Engineer: The target is a RusA family crossover junction endodeoxyribonuclease from Ligilactobacillus aviarius, possibly just one domain of it.

Target sequence: MKIIVPIAPQQQERPRYAKRGRFVQVYDPKKTKIFKRQLGQFVKQYMRENELQPFTEPIVVSVIFYRPLQKSISRVEKQRRLGGIHPPSVKPDVSNYLKSFEDGLNGVLWKDDALIIKEIIEKRYSESPHLEIEVTEWSERYGNTRQETNHDVSAKRE

The starting design, a 66-residue minibinder: DENARFLFHKILKEEEKIGKELGLSAEEIGARVAKRAKEAGMKDFEADFLQNMYLEQAKLAEEEAQ

Folding the sequences together gives this model.
Amino acid sequence: MKIIVPIAPQQQERPRYAKRGRFVQVYDPKKTKIFKRQLGQFVKQYMRENELQPFTEPIVVSVIFYRPLQKSISRVEKQRRLGGIHPPSVKPDVSNYLKSFEDGLNGVLWKDDALIIKEIIEKRYSESPHLEIEVTEWSERYGNTRQETNHDVSAKRE
Amino acid sequence: DENARFLFHKILKEEEKIGKELGLSAEEIGARVAKRAKEAGMKDFEADFLQNMYLEQAKLAEEEAQ
Repeated sequence: MKIIVPIAPQQQERPRYAKRGRFVQVYDPKKTKIFKRQLGQFVKQYMRENELQPFTEPIVVSVIFYRPLQKSISRVEKQRRLGGIHPPSVKPDVSNYLKSFEDGLNGVLWKDDALIIKEIIEKRYSESPHLEIEVTEWSERYGNTRQETNHDVSAKRE
Repeated sequence: DENARFLFHKILKEEEKIGKELGLSAEEIGARVAKRAKEAGMKDFEADFLQNMYLEQAKLAEEEAQ
């Protein structure tokens, strides 16, 4: 299953802290919070439109983070970045893109992050910032000798 | 469809440019974005998402400018 989400990648920003007596409240800054909500909303609606259920078995998650170009670069450098010659070797770190992404889809595309046994992550440039998501069940890749091949494996659990 | 990401970006970029030139509000630009998305054959949920995404991005940009 491959999903294209037309929103710009957003890193997991440093959480904010508010002291409430002996407790520390941890919360996301605004950009991170909005990204997680928008990501979850789009994917949930995509799943509804395609009659997809959340994954409940072990999964492999692949995601490409297509981030925007910097504003002040030459035309030549822009083309090099879009062509993949100059990948985004700058902040945000790919791990911080991954963190916000996982949090936004936890309980949405899969029942729990614990189901993710392998992740393949990449960041690239694009003039059309977006996420490209691919999720497959682990059994389909490594142990599946059954004749059943199907993009809707999670729905068969019922 | 596989081209949806390019169509989303194209519509957003073009309508924002036109709206700024005409002095339209963010709400007016968002409505034009949704209308154009539906005319281009996007599903209703995609058009609604695009409109809401624009409005939230515009609100965030306004707050950052203060």

Where is the site?

Analyst: It spans the target's helical stretch from Lys30 to Glu49, strand residues Ile4, His130 and Glu132, and loops at Pro6–Ile7 and Glu127–Pro129. The binder's first helix meets the strands and loops, while its third runs along the helical stretch. All structures and binding outcomes here are computed, not measured.

Engineer: Each design edits the baseline, the best binder so far. What's the verdict on Phe49→Ile?

Analyst: Unfavourable, with weaker predicted binding. In the binder's third helix, Phe49 rests against target Ile7, Gln38 and Phe42. Isoleucine is also hydrophobic, but shorter and branched near the backbone, so it may not cover that patch. The complex can no longer be modelled with confidence.

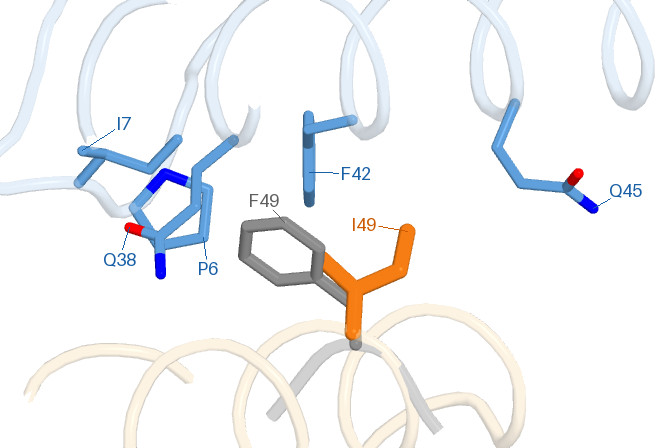
Phe49→Ile near target Ile7, Gln38 and Phe42, with the old side chain gray, the new one orange and target residues blue. Here and below, any dashes link polar atoms that lie close in one sampled model; the text counts only contacts that most of the models share.

Engineer: Is Phe45→Leu likely to harm binding?

Analyst: Yes, likely very harmful. Binder Phe45, a turn earlier in that helix, lies against target Gln45, Tyr46 and Glu49. Leucine gives up the flat aromatic face that probably suits this surface, and no reliable placement emerges.

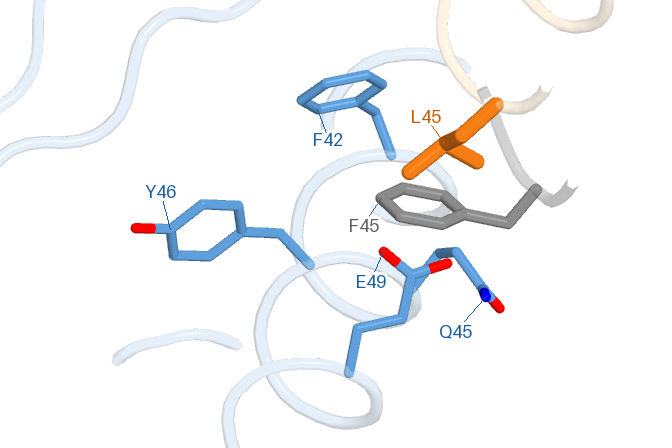
Phe45→Leu beside target Gln45, Tyr46 and Glu49.

Engineer: Does Phe49→Tyr + Glu56→Lys + Leu60→Ile reduce the binder's hold?

Analyst: Yes, the predicted hold is greatly reduced. All three are third-helix contacts: Phe49 with the patch around target Phe42, Glu56 with target Arg37 and Gln38, and Leu60 with target Lys30 and Lys31. Lysine could turn attraction to Arg37 into repulsion, but the new arrangement is uncertain and no single edit can be blamed.

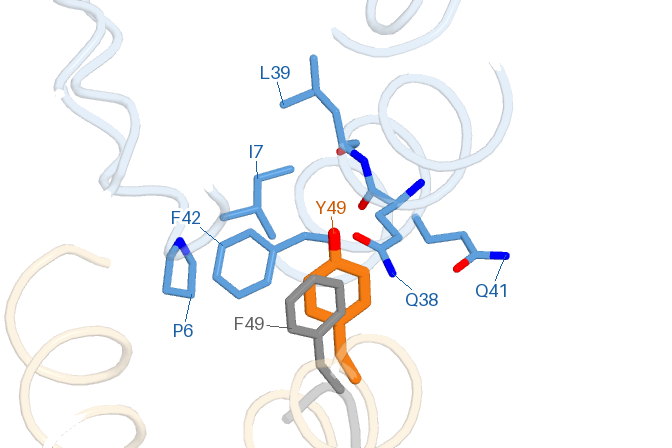
Phe49→Tyr, with the variant laid onto the earlier design's pose, near target Ile7, Gln38 and Phe42.

Engineer: What's the verdict on Phe49→Leu?

Analyst: Unfavourable: predicted binding weakens, again without a dependable pose. Leucine branches farther from the backbone than isoleucine yet also falls short, suggesting that target Ile7 and Phe42 favor a ring over hydrophobicity alone.

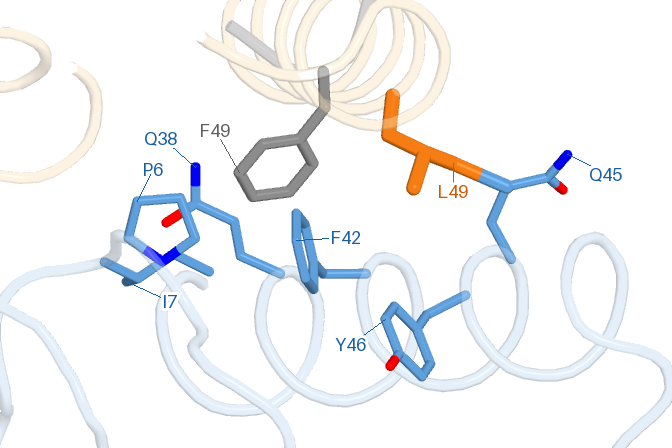
Phe49→Leu near target Ile7, Gln38 and Phe42.

Engineer: Is Phe45→Ser likely to be harmful?

Analyst: Yes, likely harmful. Small, polar serine probably cannot replace the ring's contact with target Gln45, Tyr46 and Glu49. Its placement is unresolved, so contacts can't explain why it costs less than leucine.

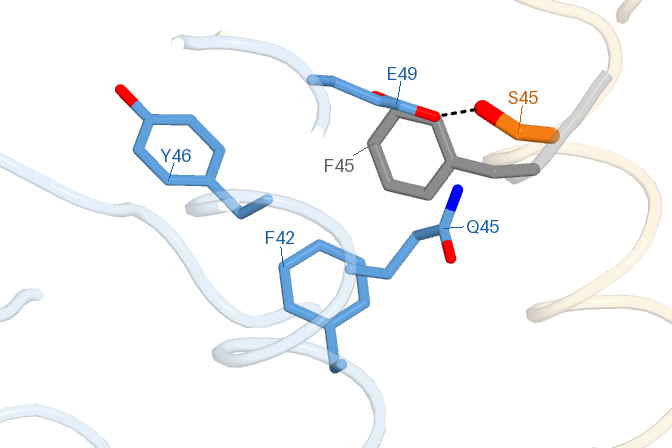
Phe45→Ser beside target Gln45, Tyr46 and Glu49.

Engineer: Does Glu56→Ala loosen the hold?

Analyst: Yes, the modelled hold is reduced, and the docking becomes uncertain. Binder Glu56 forms a salt bridge with target Arg37 and a hydrogen bond to Gln38. Alanine suits a helix, but its methyl group can make neither interaction.

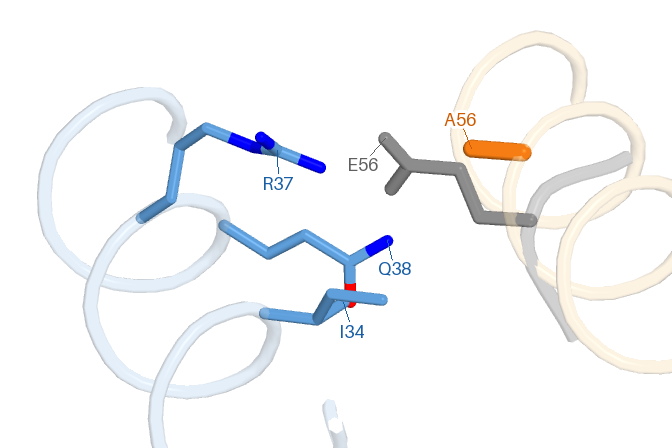
Glu56→Ala near target Ile34, Arg37 and Gln38.

Engineer: What about Glu56→Phe?

Analyst: Strongly unfavourable, with much weaker predicted binding and no trustworthy pose. Phenylalanine also removes the charge, and adds bulk beside target Arg37 and Gln38. That suggests this spot needs a polar partner more than extra hydrophobic surface.

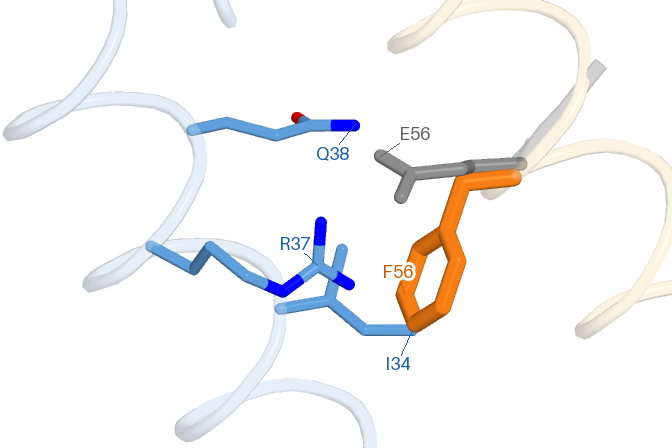
Glu56→Phe, laid onto the earlier design's pose, near target Ile34, Arg37 and Gln38.

Engineer: Is Phe49→Ala likely to hurt?

Analyst: Yes, severely, by the prediction. Removing the ring presumably leaves target Ile7, Gln38 and Phe42 uncovered, though the model is too unsure of the complex to show that.

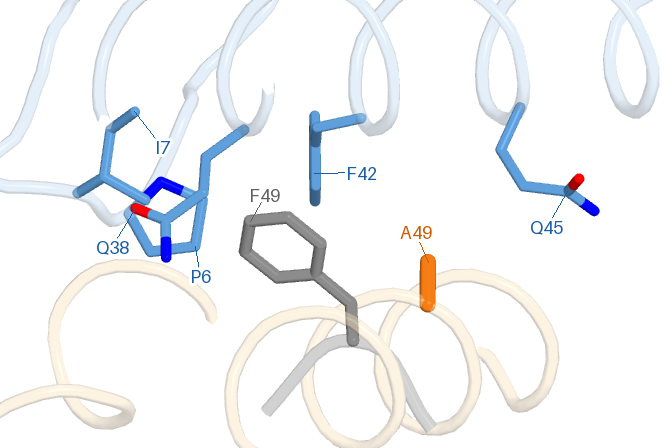
Phe49→Ala near target Ile7, Gln38 and Phe42.

Engineer: Does Phe45→Trp reduce the hold?

Analyst: No, the predicted hold becomes firmer. Tryptophan keeps the contacts with target Gln45, Tyr46 and Glu49 and also reaches Phe42. Its broader double ring probably covers more of this partly aromatic surface. Other contacts shift too: binder Phe49 trades target Ile7 for Gln41, and target Pro6 meets binder Leu50 instead of Phe8. This becomes the baseline.

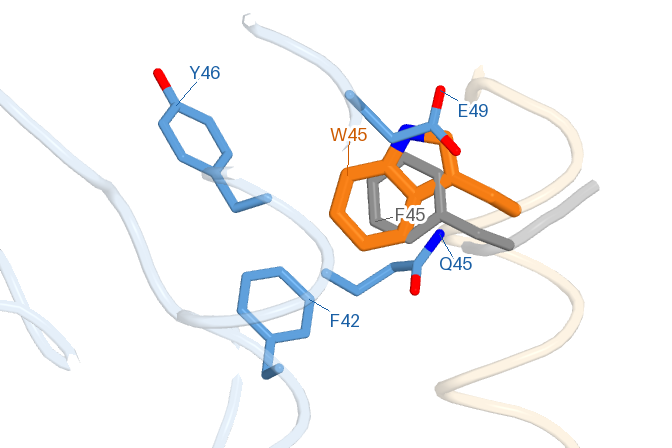
Phe45→Trp beside target Phe42, Gln45, Tyr46 and Glu49.

Engineer: What's the verdict on Arg5→Ile?

Analyst: Favourable: predicted binding improves. In the current baseline, Arg5 on the binder's first helix touches target Ile4 and Pro6. Isoleucine keeps both and adds His130, while binder His9 gains a hydrogen bond to target Ser128. A compact hydrophobic side chain plausibly suits this largely nonpolar patch better than a long, charged one. The baseline now carries Trp45 and Ile5.

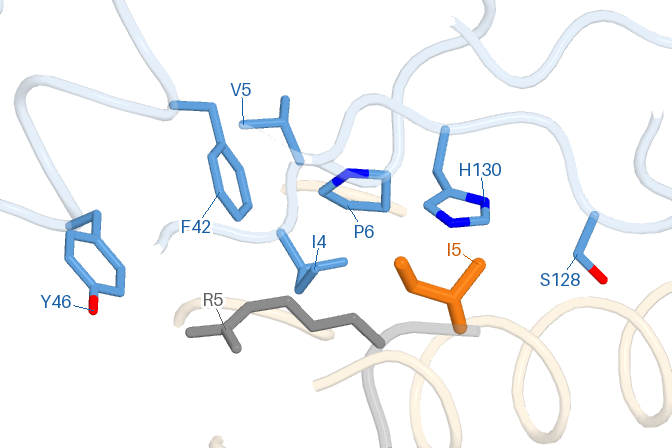
Arg5→Ile near target Ile4, Pro6 and His130.

Engineer: Is Phe49→Lys likely to be harmful?

Analyst: Yes, likely very harmful. In this baseline the ring contacts target Ile7, Gln38, Gln41 and Phe42. Lysine would bring a charge into that uncharged patch, where shedding water is probably costly. The binder finds no convincing position.

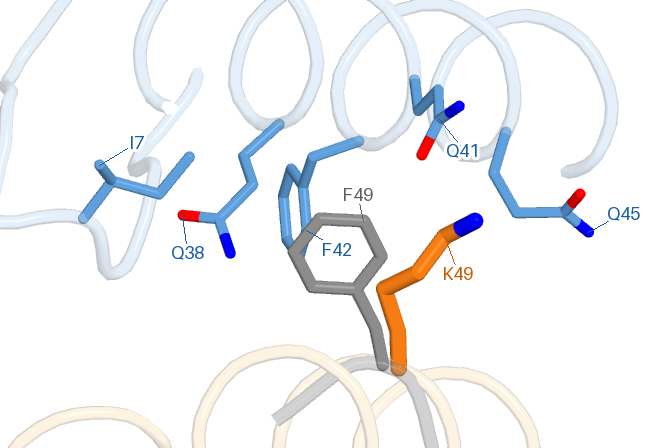
Phe49→Lys near target Ile7, Gln38, Gln41 and Phe42.

Engineer: Does Glu2→Tyr weaken the hold?

Analyst: No, the computed hold is about the same. At the start of the first helix, Glu2 touches target Ile4 and sits near the like-charged Glu132. Tyrosine keeps Ile4, adds His130 and hydrogen-bonds to Glu132. That looks like better chemistry, so the contacts don't explain the lack of gain. The baseline keeps Glu2.

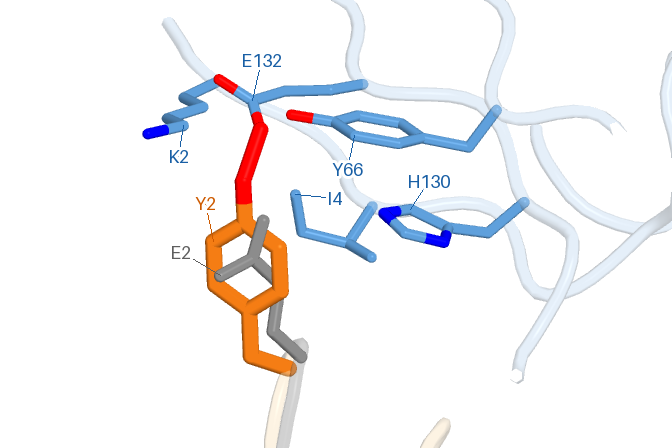
Glu2→Tyr near target Ile4, His130 and Glu132.

Engineer: What's the verdict on Leu60→Phe?

Analyst: Unfavourable, with weaker predicted binding. Binder Leu60 now lies against target Lys30 and Ile34, and phenylalanine adds Lys31. But the first helix changes its contacts: binder Ile5 swaps target Pro6 for Ser128, Phe6 leaves Ser128, and His9 moves its hydrogen bond from Ser128 to the Pro129 backbone. The larger ring may nudge the whole binder, offsetting a local gain.

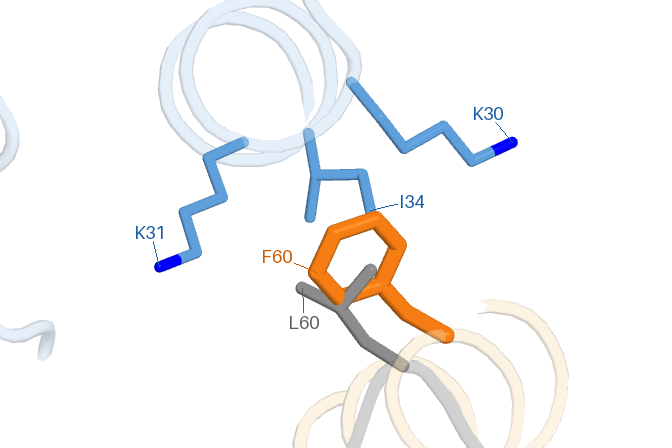
Leu60→Phe near target Lys30, Lys31 and Ile34.

Engineer: Is Phe49→Ser likely to harm binding?

Analyst: Yes, likely harmful. Serine retains target Phe42 but loses Ile7, Gln38 and Gln41. Binder Met53 picks up Phe42 and binder Gln57 hydrogen-bonds to Gln38, apparently without making up for the ring. Serine costs less than alanine did, but they sit in different baselines, so the comparison is loose.

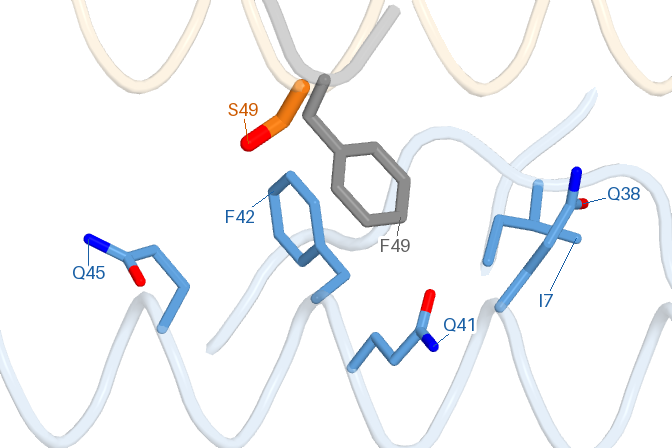
Phe49→Ser near target Ile7, Gln38, Gln41 and Phe42.

Engineer: Does Trp45→Arg reduce the hold?

Analyst: Yes, the predicted hold drops sharply. Arginine still touches target Gln45 and forms a salt bridge with Glu49, but loses Phe42 and Tyr46. Binder His9 also loses its bond to target Ser128, and binder Met53 its contact with Gln38. An ion pair seems a poor exchange for covering those aromatic rings.

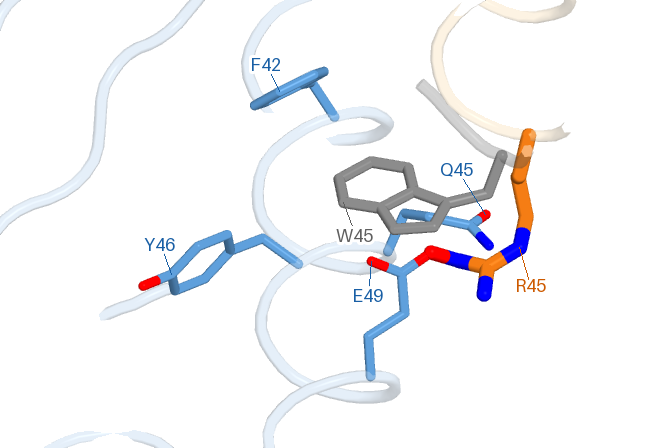
Trp45→Arg beside target Phe42, Gln45, Tyr46 and Glu49.

Engineer: What's the verdict on His9→Asn?

Analyst: Neutral. Predicted binding is essentially unchanged. From the binder's first helix, both side chains touch target Ser128 and hydrogen-bond to it, so the amide appears to do histidine's job. His9 stays in the baseline.

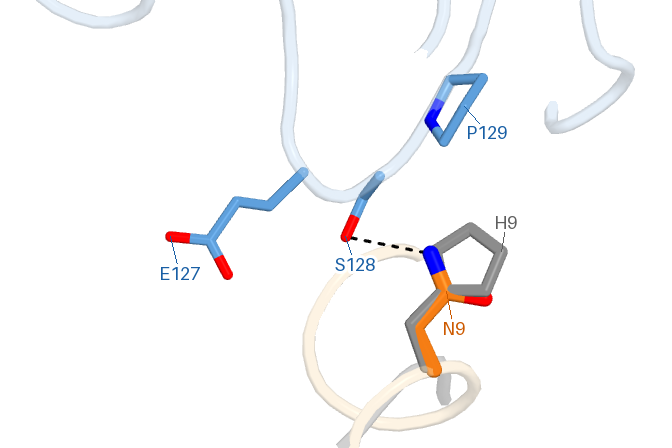
His9→Asn beside target Glu127, Ser128 and Pro129.

Engineer: Is Trp45→His likely to be harmful?

Analyst: Yes, likely very harmful. Histidine contacts target Gln45 and hydrogen-bonds to Glu49 but, like arginine, misses Phe42 and Tyr46. First-helix contacts rearrange too. Being aromatic doesn't seem sufficient here: this ring is probably too small and polar.

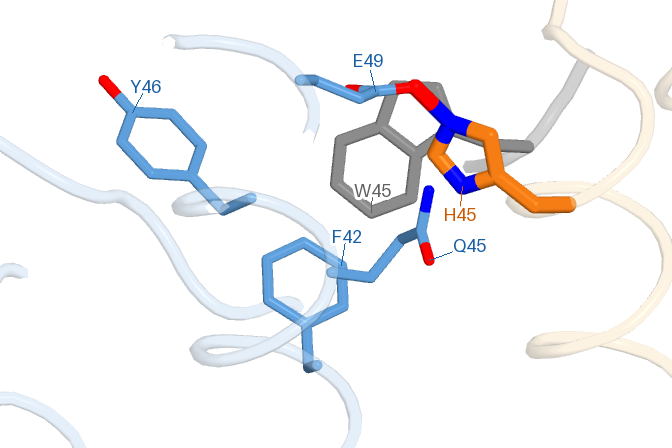
Trp45→His beside target Phe42, Gln45, Tyr46 and Glu49.

Engineer: Does His9→Met lessen the hold?

Analyst: Yes, the expected hold is reduced. Methionine touches target Ser128 and adds Pro6, but the hydrogen bond disappears, and binder Ile5 loses target His130. Since asparagine preserves both the bond and the predicted binding, a polar link to this loop probably matters.

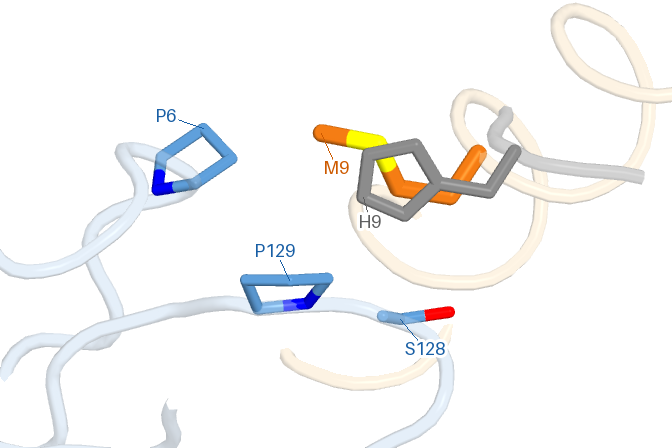
His9→Met near target Pro6, Ser128 and Pro129.

Engineer: What's the verdict on His9→Tyr + Ala31→Lys + Glu46→Val?

Analyst: Favourable: predicted binding improves. Tyr9 lies against target Ser128 and Pro129 and hydrogen-bonds to the Pro129 backbone in place of Ser128. Binder Ile5 gains contact with Ser128, while binder Phe6 loses it. Position 31, in the binder's second helix, has no lasting target contact before or after, and position 46, in the third, only grazes target Phe42 either way. Tyrosine's combination of ring and hydrogen bond is a plausible cause, but no design isolates it. All three edits enter the baseline.

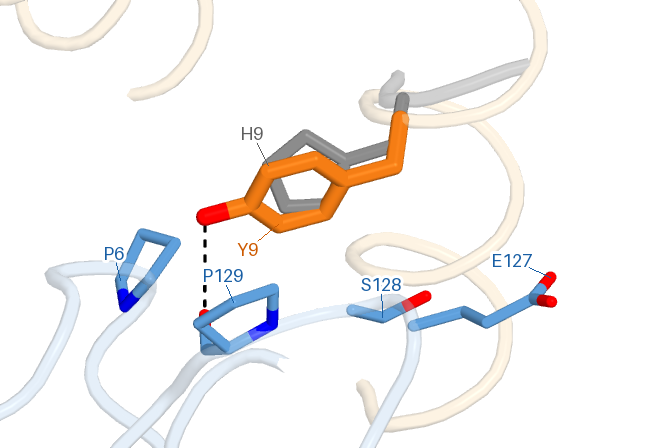
His9→Tyr near target Pro6, Glu127, Ser128 and Pro129.

Engineer: Which design is best overall?

Analyst: That last one, with Arg5→Ile + His9→Tyr + Ala31→Lys + Phe45→Trp + Glu46→Val. It is predicted to bind far better than the start, with a confidently modelled interface.

Final sequence: DENAIFLFYKILKEEEKIGKELGLSAEEIGKRVAKRAKEAGMKDWVADFLQNMYLEQAKLAEEEAQ

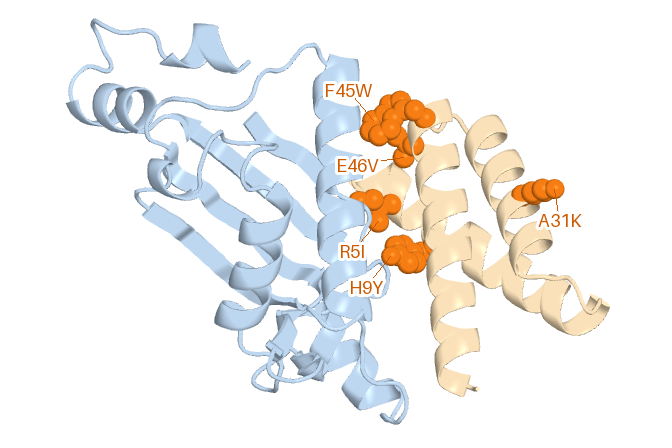
The whole final complex, with the target pale blue, the binder pale orange and side chains that differ from the start as orange spheres.

Engineer: So what does this target want from a binder?

Analyst: The predictions favor large aromatic side chains around target Phe42: tryptophan at binder position 45, also reaching Tyr46, and phenylalanine at 49, also reaching Ile7. Farther along that helix, they favor glutamate at 56 for target Arg37 and Gln38, and leucine over phenylalanine at 60. Binder Leu50 and Met53 cover target Pro6 and Ile7, and binder Glu63 and Glu64 pair with target Lys30 and Lys31, though no edit tests these.

On the first helix, they favor hydrophobic isoleucine at 5, against target Ile4, Pro6 and His130, and a side chain at 9 that can hydrogen-bond to the target's Ser128–Pro129 loop, tyrosine in the best design. They disfavor smaller or charged replacements at 45 and 49, losing the acid at 56, and trading the hydrogen bond at 9 for nonpolar contact alone.